Biochemist: Which surface does this nanobody cover on its target, a Parapedobacter ferredoxin subunit of nitrite reductase or a ring-hydroxylating dioxygenase?

Target: MKKAVTYLFAFTAFLVPVSCKKGGCNVVDYRPFNTTISLVEFSELLLLMQPVALGAERGGIAGLIVMQVSDREYVAFDRCSTVNPGKRCAVELEGDGPVAVDPCSGAKYILTNGSPSAIAECPLRPYYVRRNGDILIVSN

Starting nanobody: QVQLQESGGGLVQAGGSLRLSCAVSGIILGKYNMYWYRQAPGKQRELVAIILPDGETIYADSAKGRFTISRDNTKNTVYLQMDNLKPEDTAVYYCNARDQRDKYWGQGTQVTVSS

Computed backbone of the complex, before any changes:
């Protein structure tokens, strides 16, 4: 076999990442915060898949949604809709399931990971959350 | 046919102790978060204590250090040991069971602490 064929294989082995996600989903403004949430006050958070919606005075651009997704593991999201984030329309909890809806656009999100399920293309902005005793600490 | 039946309330002098019981039927106790709430006249119902299925306990500030929640799964019964009682502990005490789907309340038991 000619050594030139080996070099052709090397040149054709380049990887072109064609799997570009849609452009960045960093569409919700940054506002630094660090807040605590009482599990005595919000005892729903001691149950799996029972989300709690909090106002912007506790953090985020449009408030927070917090939920326990597995034993002592929590997720937290900004309530700011990703459809038209400049309007800062706050998503609301829908029914008893872990779904949020933007009342301005009708966009829907699955709260286990913030993924859009209707209308929106970007997920809700996530925040760090951990449990310490009878409180949760939520921050960006 | 889920029933939560509180008992053990009564009149006690300040500094005394009471033990409340919540006998549960129709559910498996260890699969639920179990709660004690209380409601004083003219006030909103407030959380006192929680015991989780794994046995972890959580207390409101007003109860910490004085009250102890416990559970006996063989008797399907939850307890609230209340020590060093104060007149402000006077209330109807309610047992509550909750999981992801269901919420059950007892009828309550009166605790009255005289000065």

Structural biologist: A hydrophobic patch around a short helix, formed by the target's V40, L46, L47 and L48 and bordered by R72, R131 and D134. Structures and binding effects here are all computed, never measured. Numbering is sequential along each chain, and replacements are always in the binder.

Biochemist: The first trial makes I to M at position 50, D to Y at position 54 and Y to V at position 59. Which should bind more tightly, variant or starting design?

Structural biologist: The starting design, predicted far ahead. Its D54, in CDR2, forms a salt bridge with the target's R72, which neutral tyrosine cannot keep. I50 and Y59 only graze the target. The variant has no reliable pose, so its contacts are unknown.

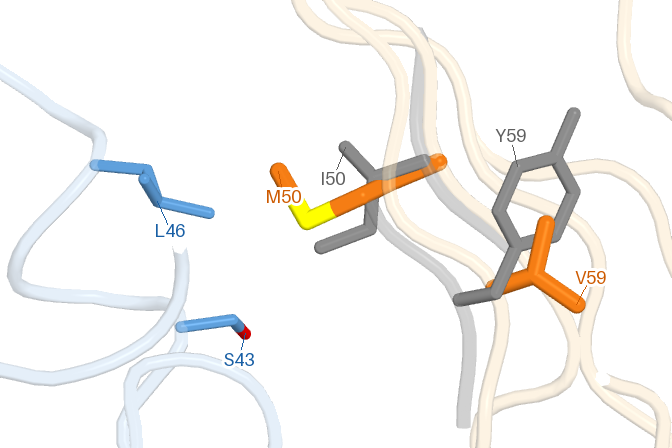
I to M at position 50 and Y to V at position 59, overlaid on the earlier pose near target S43 and L46, with old side chains gray, new ones orange and target residues blue. In every panel, a dashed line is a polar contact in that particular model; some don't hold up in repeat predictions, and the text doesn't count them.

Biochemist: Say whether D to Y at position 54, R to S at position 98 and Q to A at position 100 raise binding.

Structural biologist: They don't; predicted binding drops sharply, with no dependable pose. In CDR3, R98 lies against the target's L47 and Q100 hydrogen-bonds to its L48 backbone. Shortening both while removing the charge at 54 probably sacrifices too much.

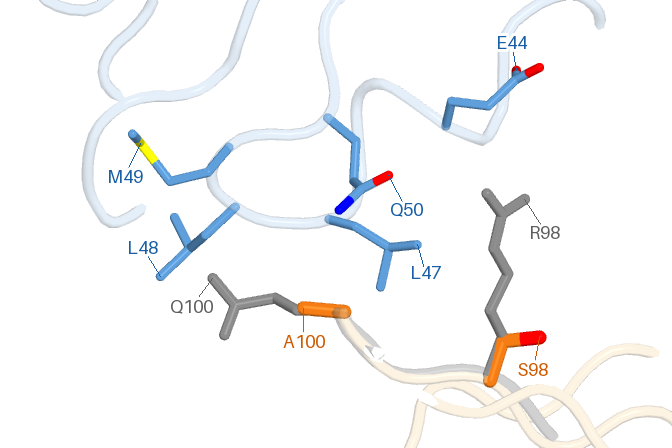
R to S at position 98 and Q to A at position 100, overlaid on the earlier pose near target L47, L48 and Q50.

Biochemist: Is the interaction likely to be reinforced by Y to T at position 35, I to K at position 58, Y to V at position 59 and D to Y at position 99?

Structural biologist: No, likely badly undermined, and the placement is uncertain. I58 rests on the target's L46, where lysine would bring charge against a hydrophobic surface. The other original residues make only glancing contact.

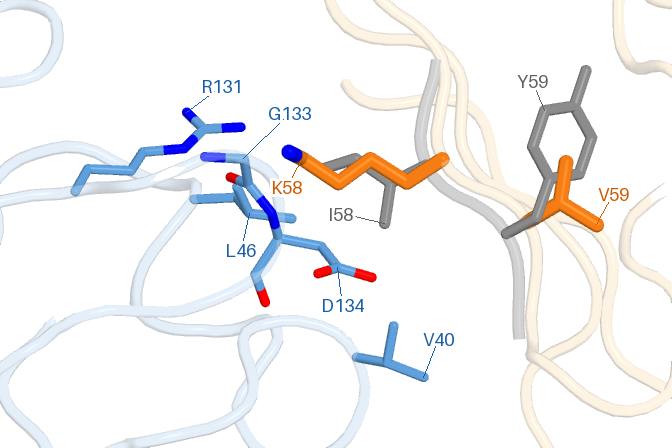
I to K at position 58 and Y to V at position 59, overlaid on the earlier pose near target V40, L46 and D134.

Biochemist: What's the likely effect of K to N at position 31, I to L at position 58, Q to V at position 100 and D to G at position 102?

Structural biologist: Likely a gain in binding, making this the running best. L58 keeps the target's L46 and also reaches V40 and D134, perhaps because leucine branches farther from the backbone. V100 gives up glutamine's hydrogen bonds, while positions 31 and 102 make no lasting contact. No replacement can take sole credit.

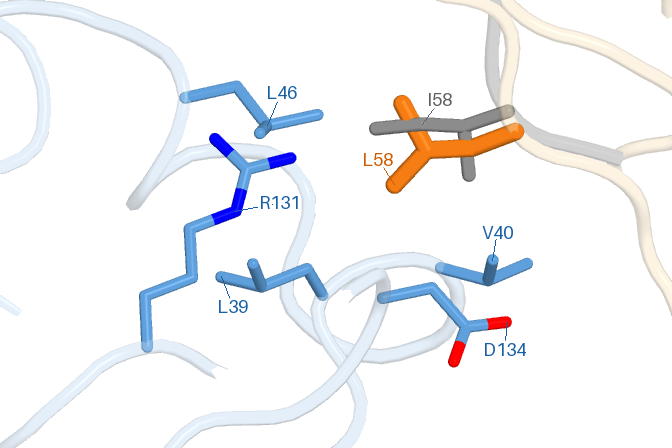
I to L at position 58, near target V40, L46 and D134.

Biochemist: Claim: with L to Y at position 52, Y to F at position 59, R to Y at position 98 and V to I at position 100, binding about equals the running best. True or false?

Structural biologist: False; it is predicted to be far worse, with no convincing pose. L52 and R98 lie against the target's L46 and L47 respectively, and rigid rings may fit there less well.

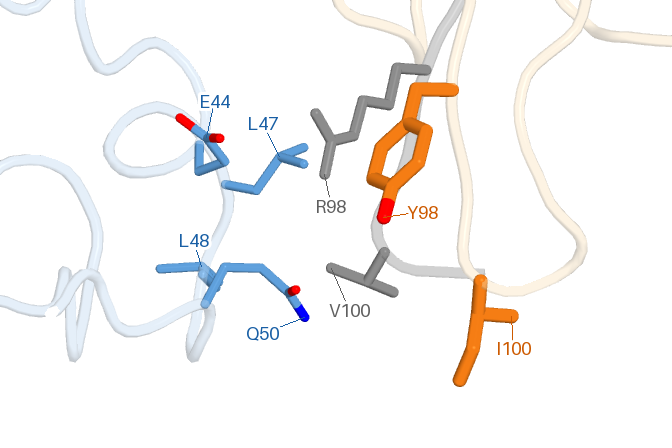
R to Y at position 98 and V to I at position 100, overlaid on the earlier pose near target L47, L48 and Q50.

Biochemist: Compare L to I at position 29, G to S at position 30 and N to L at position 33 with the running best. Which binds more tightly?

Structural biologist: The variant, by prediction, so these CDR1 replacements carry forward. N33 hydrogen-bonds to the target's L46 backbone; L33 instead nestles against L46 and L47, a plausible hydrophobic match. The binder's Y35 gains packing and a hydrogen bond with target S43, though L58 loses target V40. Positions 29 and 30 have no steady contact, but could contribute indirectly.

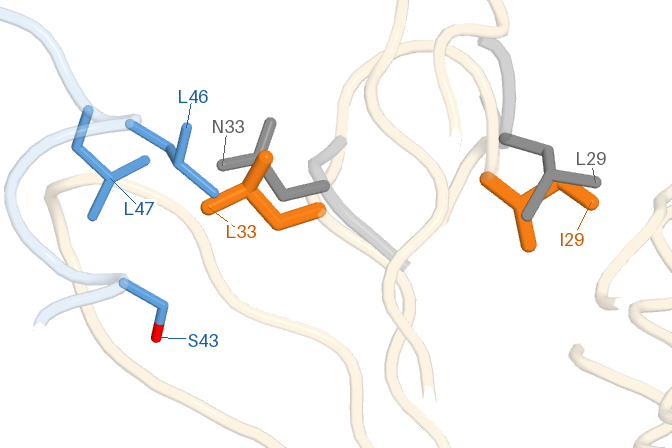
N to L at position 33 and L to I at position 29, with target S43, L46 and L47.

Biochemist: Say whether L to W at position 33, Y to F at position 35, L to P at position 58 and R to S at position 98 raise binding.

Structural biologist: They don't; expected binding falls steeply, and the pose is unresolved. Phenylalanine lacks the hydroxyl that bonds to target S43, tryptophan may crowd the target's leucines, and proline and serine offer less reach.

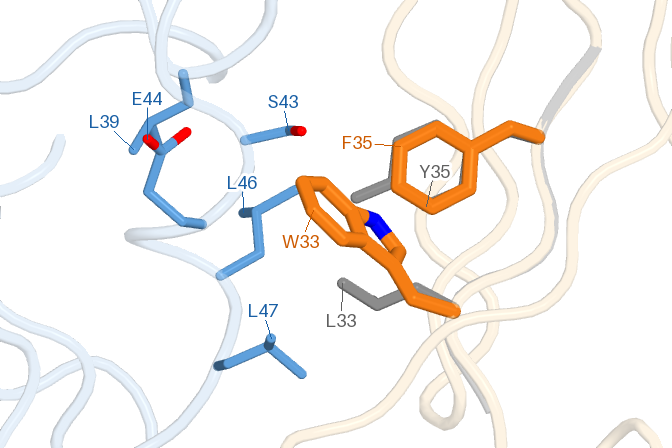
L to W at position 33 and Y to F at position 35, overlaid on the earlier pose near target S43, L46 and L47.

Biochemist: Are Y to F at position 35, D to K at position 54, Y to N at position 59 and V to T at position 100 likely to reinforce the interaction?

Structural biologist: No, they likely weaken it greatly. F35 still touches target S43, but without the hydrogen bond. K54 pairs with target D71 instead of R72, T100 settles against target Q50, and position 59 stays marginal. The new contacts apparently don't compensate.

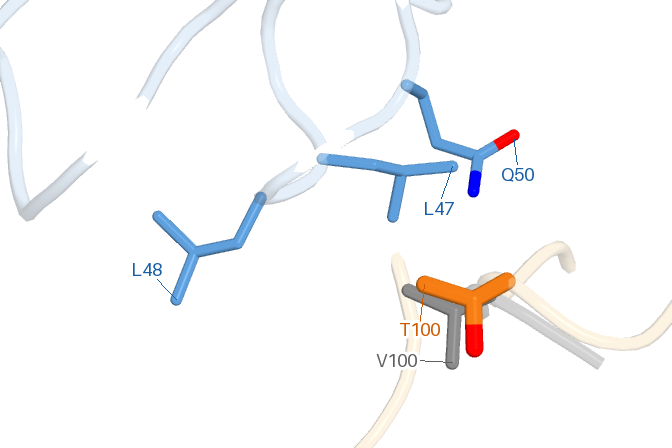
V to T at position 100, near target L47, L48 and Q50.

Biochemist: What's the likely effect of I to Y at position 50, D to Y at position 99 and V to Y at position 100?

Structural biologist: Likely a large loss, with no trustworthy pose. I50 now sits against the target's L46, where tyrosine may be too bulky. D99 and V100 merely brush the target, so their contacts explain little.

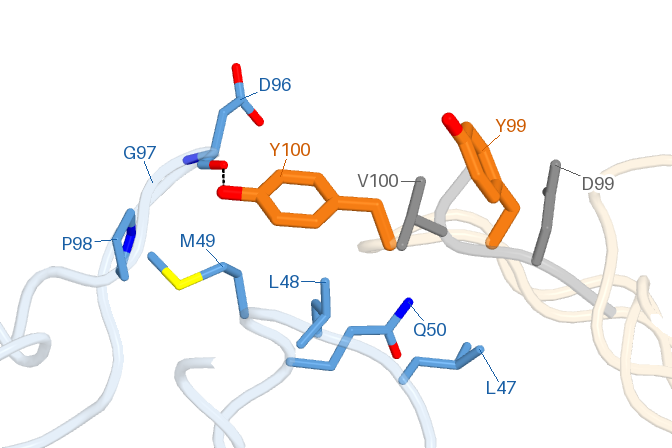
D to Y at position 99 and V to Y at position 100, near target L47, L48 and Q50.

Biochemist: Claim: Y to N at position 35, D to Y at position 54, E to L at position 56 and R to L at position 98 leave binding about equal. True or false?

Structural biologist: False; modelled binding is much worse, and the placement doubtful. E56 forms salt bridges with the target's R72 and R131, so losing it alongside D54 leaves those arginines without their partners. Asparagine may also fall short of target S43.

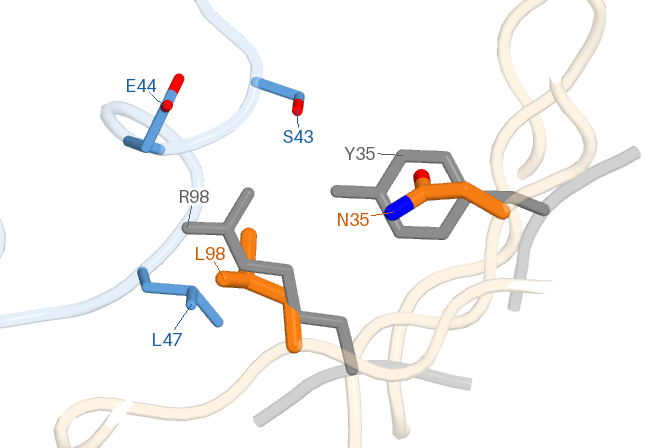
Y to N at position 35 and R to L at position 98, near target S43, E44 and L47.

Biochemist: With I to A at position 50, L to Y at position 58 and D to M at position 99, does the variant or the running best bind more tightly?

Structural biologist: The running best, by a wide predicted margin; the variant finds no clear pose. I50 and L58 both touch the target's L46. Alanine could leave a gap there, and tyrosine could crowd it.

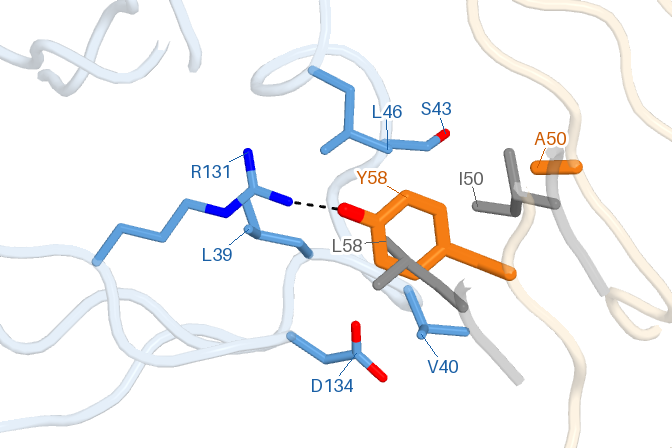
I to A at position 50 and L to Y at position 58, near target V40, L46 and D134.

Biochemist: Say whether L to R at position 33, Y to W at position 35 and D to K at position 54 raise binding.

Structural biologist: They don't; the prediction is far poorer, without a settled pose. Arginine would put charge against the target's L46 and L47, tryptophan lacks the hydroxyl for its S43, and lysine cannot pair with its R72.

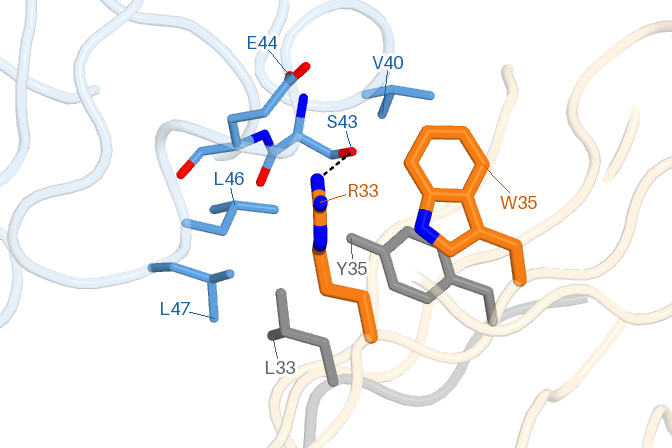
L to R at position 33 and Y to W at position 35, near target S43, L46 and L47.

Biochemist: Is the interaction likely to be reinforced by Y to H at position 35, L to V at position 58 and Y to L at position 59?

Structural biologist: No, likely severely undermined, with the pose in doubt. Histidine and valine keep some of the original chemistry but are shorter, perhaps missing the target's S43 and L46 respectively.

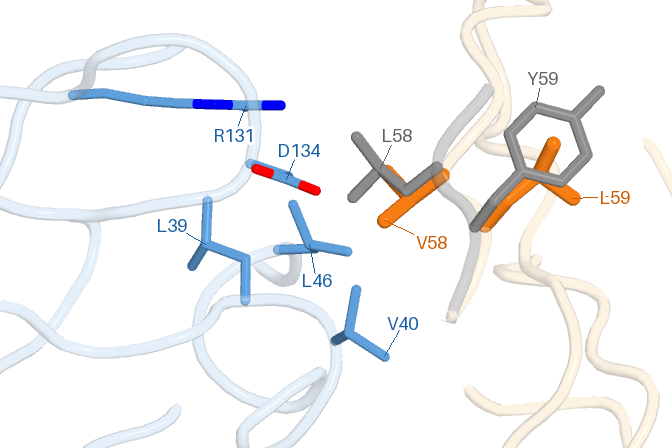
L to V at position 58 and Y to L at position 59, near target V40, L46 and D134.

Biochemist: What's the likely effect of I to T at position 28, T to A at position 57 and K to R at position 103?

Structural biologist: Likely a gain, and this becomes the running best. None of the old residues holds a steady contact, and of the new ones only R103 grazes target S43, so direct contacts don't explain it. In this model, the binder's L58 also reaches target L39 and V40, while R98 hydrogen-bonds to target S43 and lies against E44.

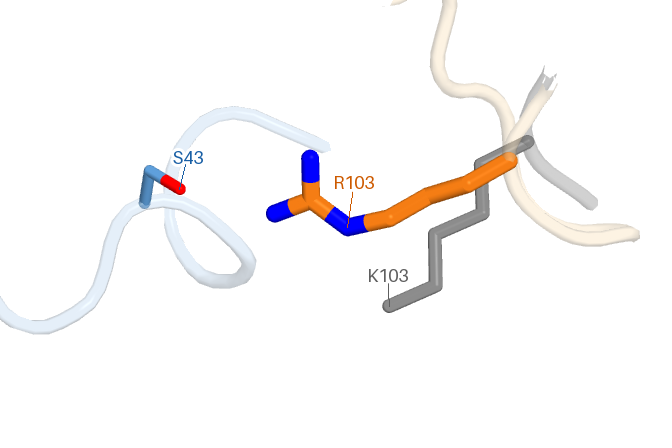
K to R at position 103, near target S43.

Biochemist: Claim: L to I at position 33, Y to S at position 35, D to E at position 54 and V to M at position 100 leave binding about equal. True or false?

Structural biologist: False; expected binding is far weaker, with no credible pose. Serine keeps a hydroxyl but lacks tyrosine's reach toward target S43. Glutamate keeps the charge that pairs with target R72, though its extra length may alter the geometry.

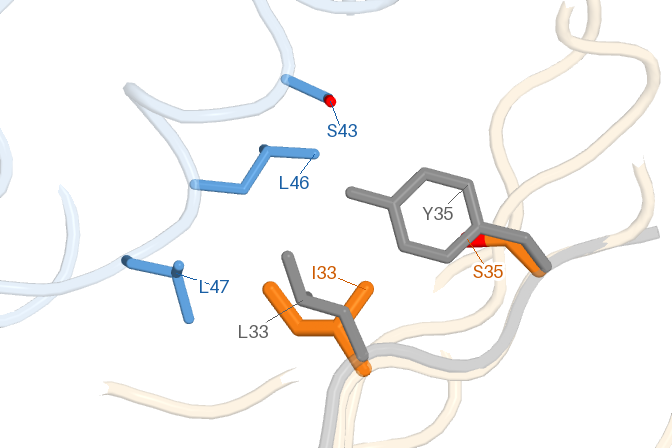
L to I at position 33 and Y to S at position 35, near target S43, L46 and L47.

Biochemist: Compare Y to F at position 35, L to S at position 58, Y to D at position 59 and R to Q at position 103 with the running best. Which binds more tightly?

Structural biologist: The running best is strongly favored, and the variant's predicted placement is unreliable. The hydroxyl bonding to target S43 goes, and small, polar serine probably cannot cover the target's L39, V40 and L46 as L58 does.

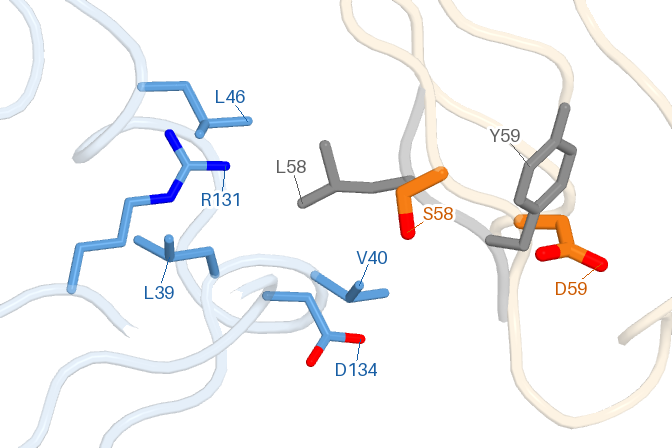
L to S at position 58 and Y to D at position 59, overlaid on the earlier pose near target L39, V40, L46 and D134.

Biochemist: Say whether L to I at position 33, R to K at position 98 and D to N at position 99 raise binding.

Structural biologist: They don't; predicted binding falls a long way. I33 still meets the target's L46 and L47, and position 99 still skims L47. K98 keeps target L47 but loses the S43 hydrogen bond and the E44 packing, suggesting that arginine's guanidinium offers more than charge.

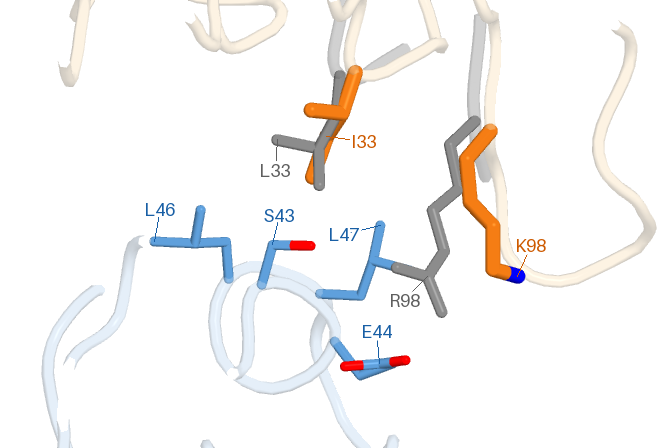
L to I at position 33 and R to K at position 98, near target S43, E44, L46 and L47.

Biochemist: Which design is best overall, and what does this target want?

Structural biologist: The one combining trials 4, 6 and 14, predicted to bind far better than the start, with a confidently modelled interface.

Final nanobody: QVQLQESGGGLVQAGGSLRLSCAVSGITISNYLMYWYRQAPGKQRELVAIILPDGEALYADSAKGRFTISRDNTKNTVYLQMDNLKPEDTAVYYCNARDVRGRYWGQGTQVTVSS

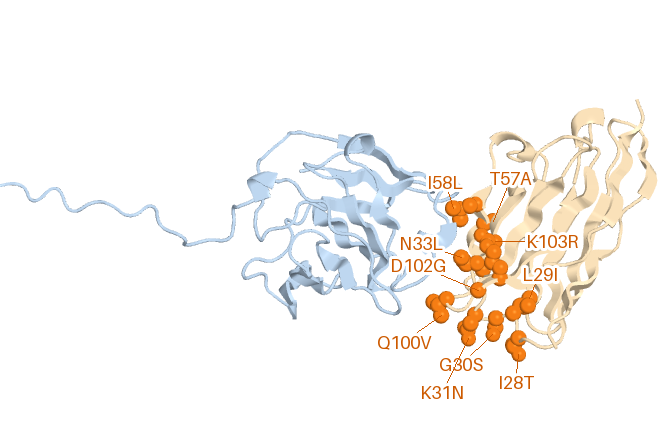
The final complex, target pale blue and binder pale orange, with side chains that differ from the start as orange spheres.

Structural biologist: The predictions favor medium-sized aliphatic side chains over the hydrophobic patch: the binder's L33, I50, L52 and L58 around target L46, and its framework L47 on target V40. At the edges, they favor the binder's Y35 and R98 hydrogen-bonding to target S43, V100 against target Q50, acidic D54 and E56 facing the target's arginines, and K64 pairing with target D134.

Because replacements come in groups, each individual preference is an inference. The predictions argue against putting charge or bulky rings at the aliphatic positions, shrinking those side chains, removing the acids, or assuming that a similar residue can stand in for Y35 or R98.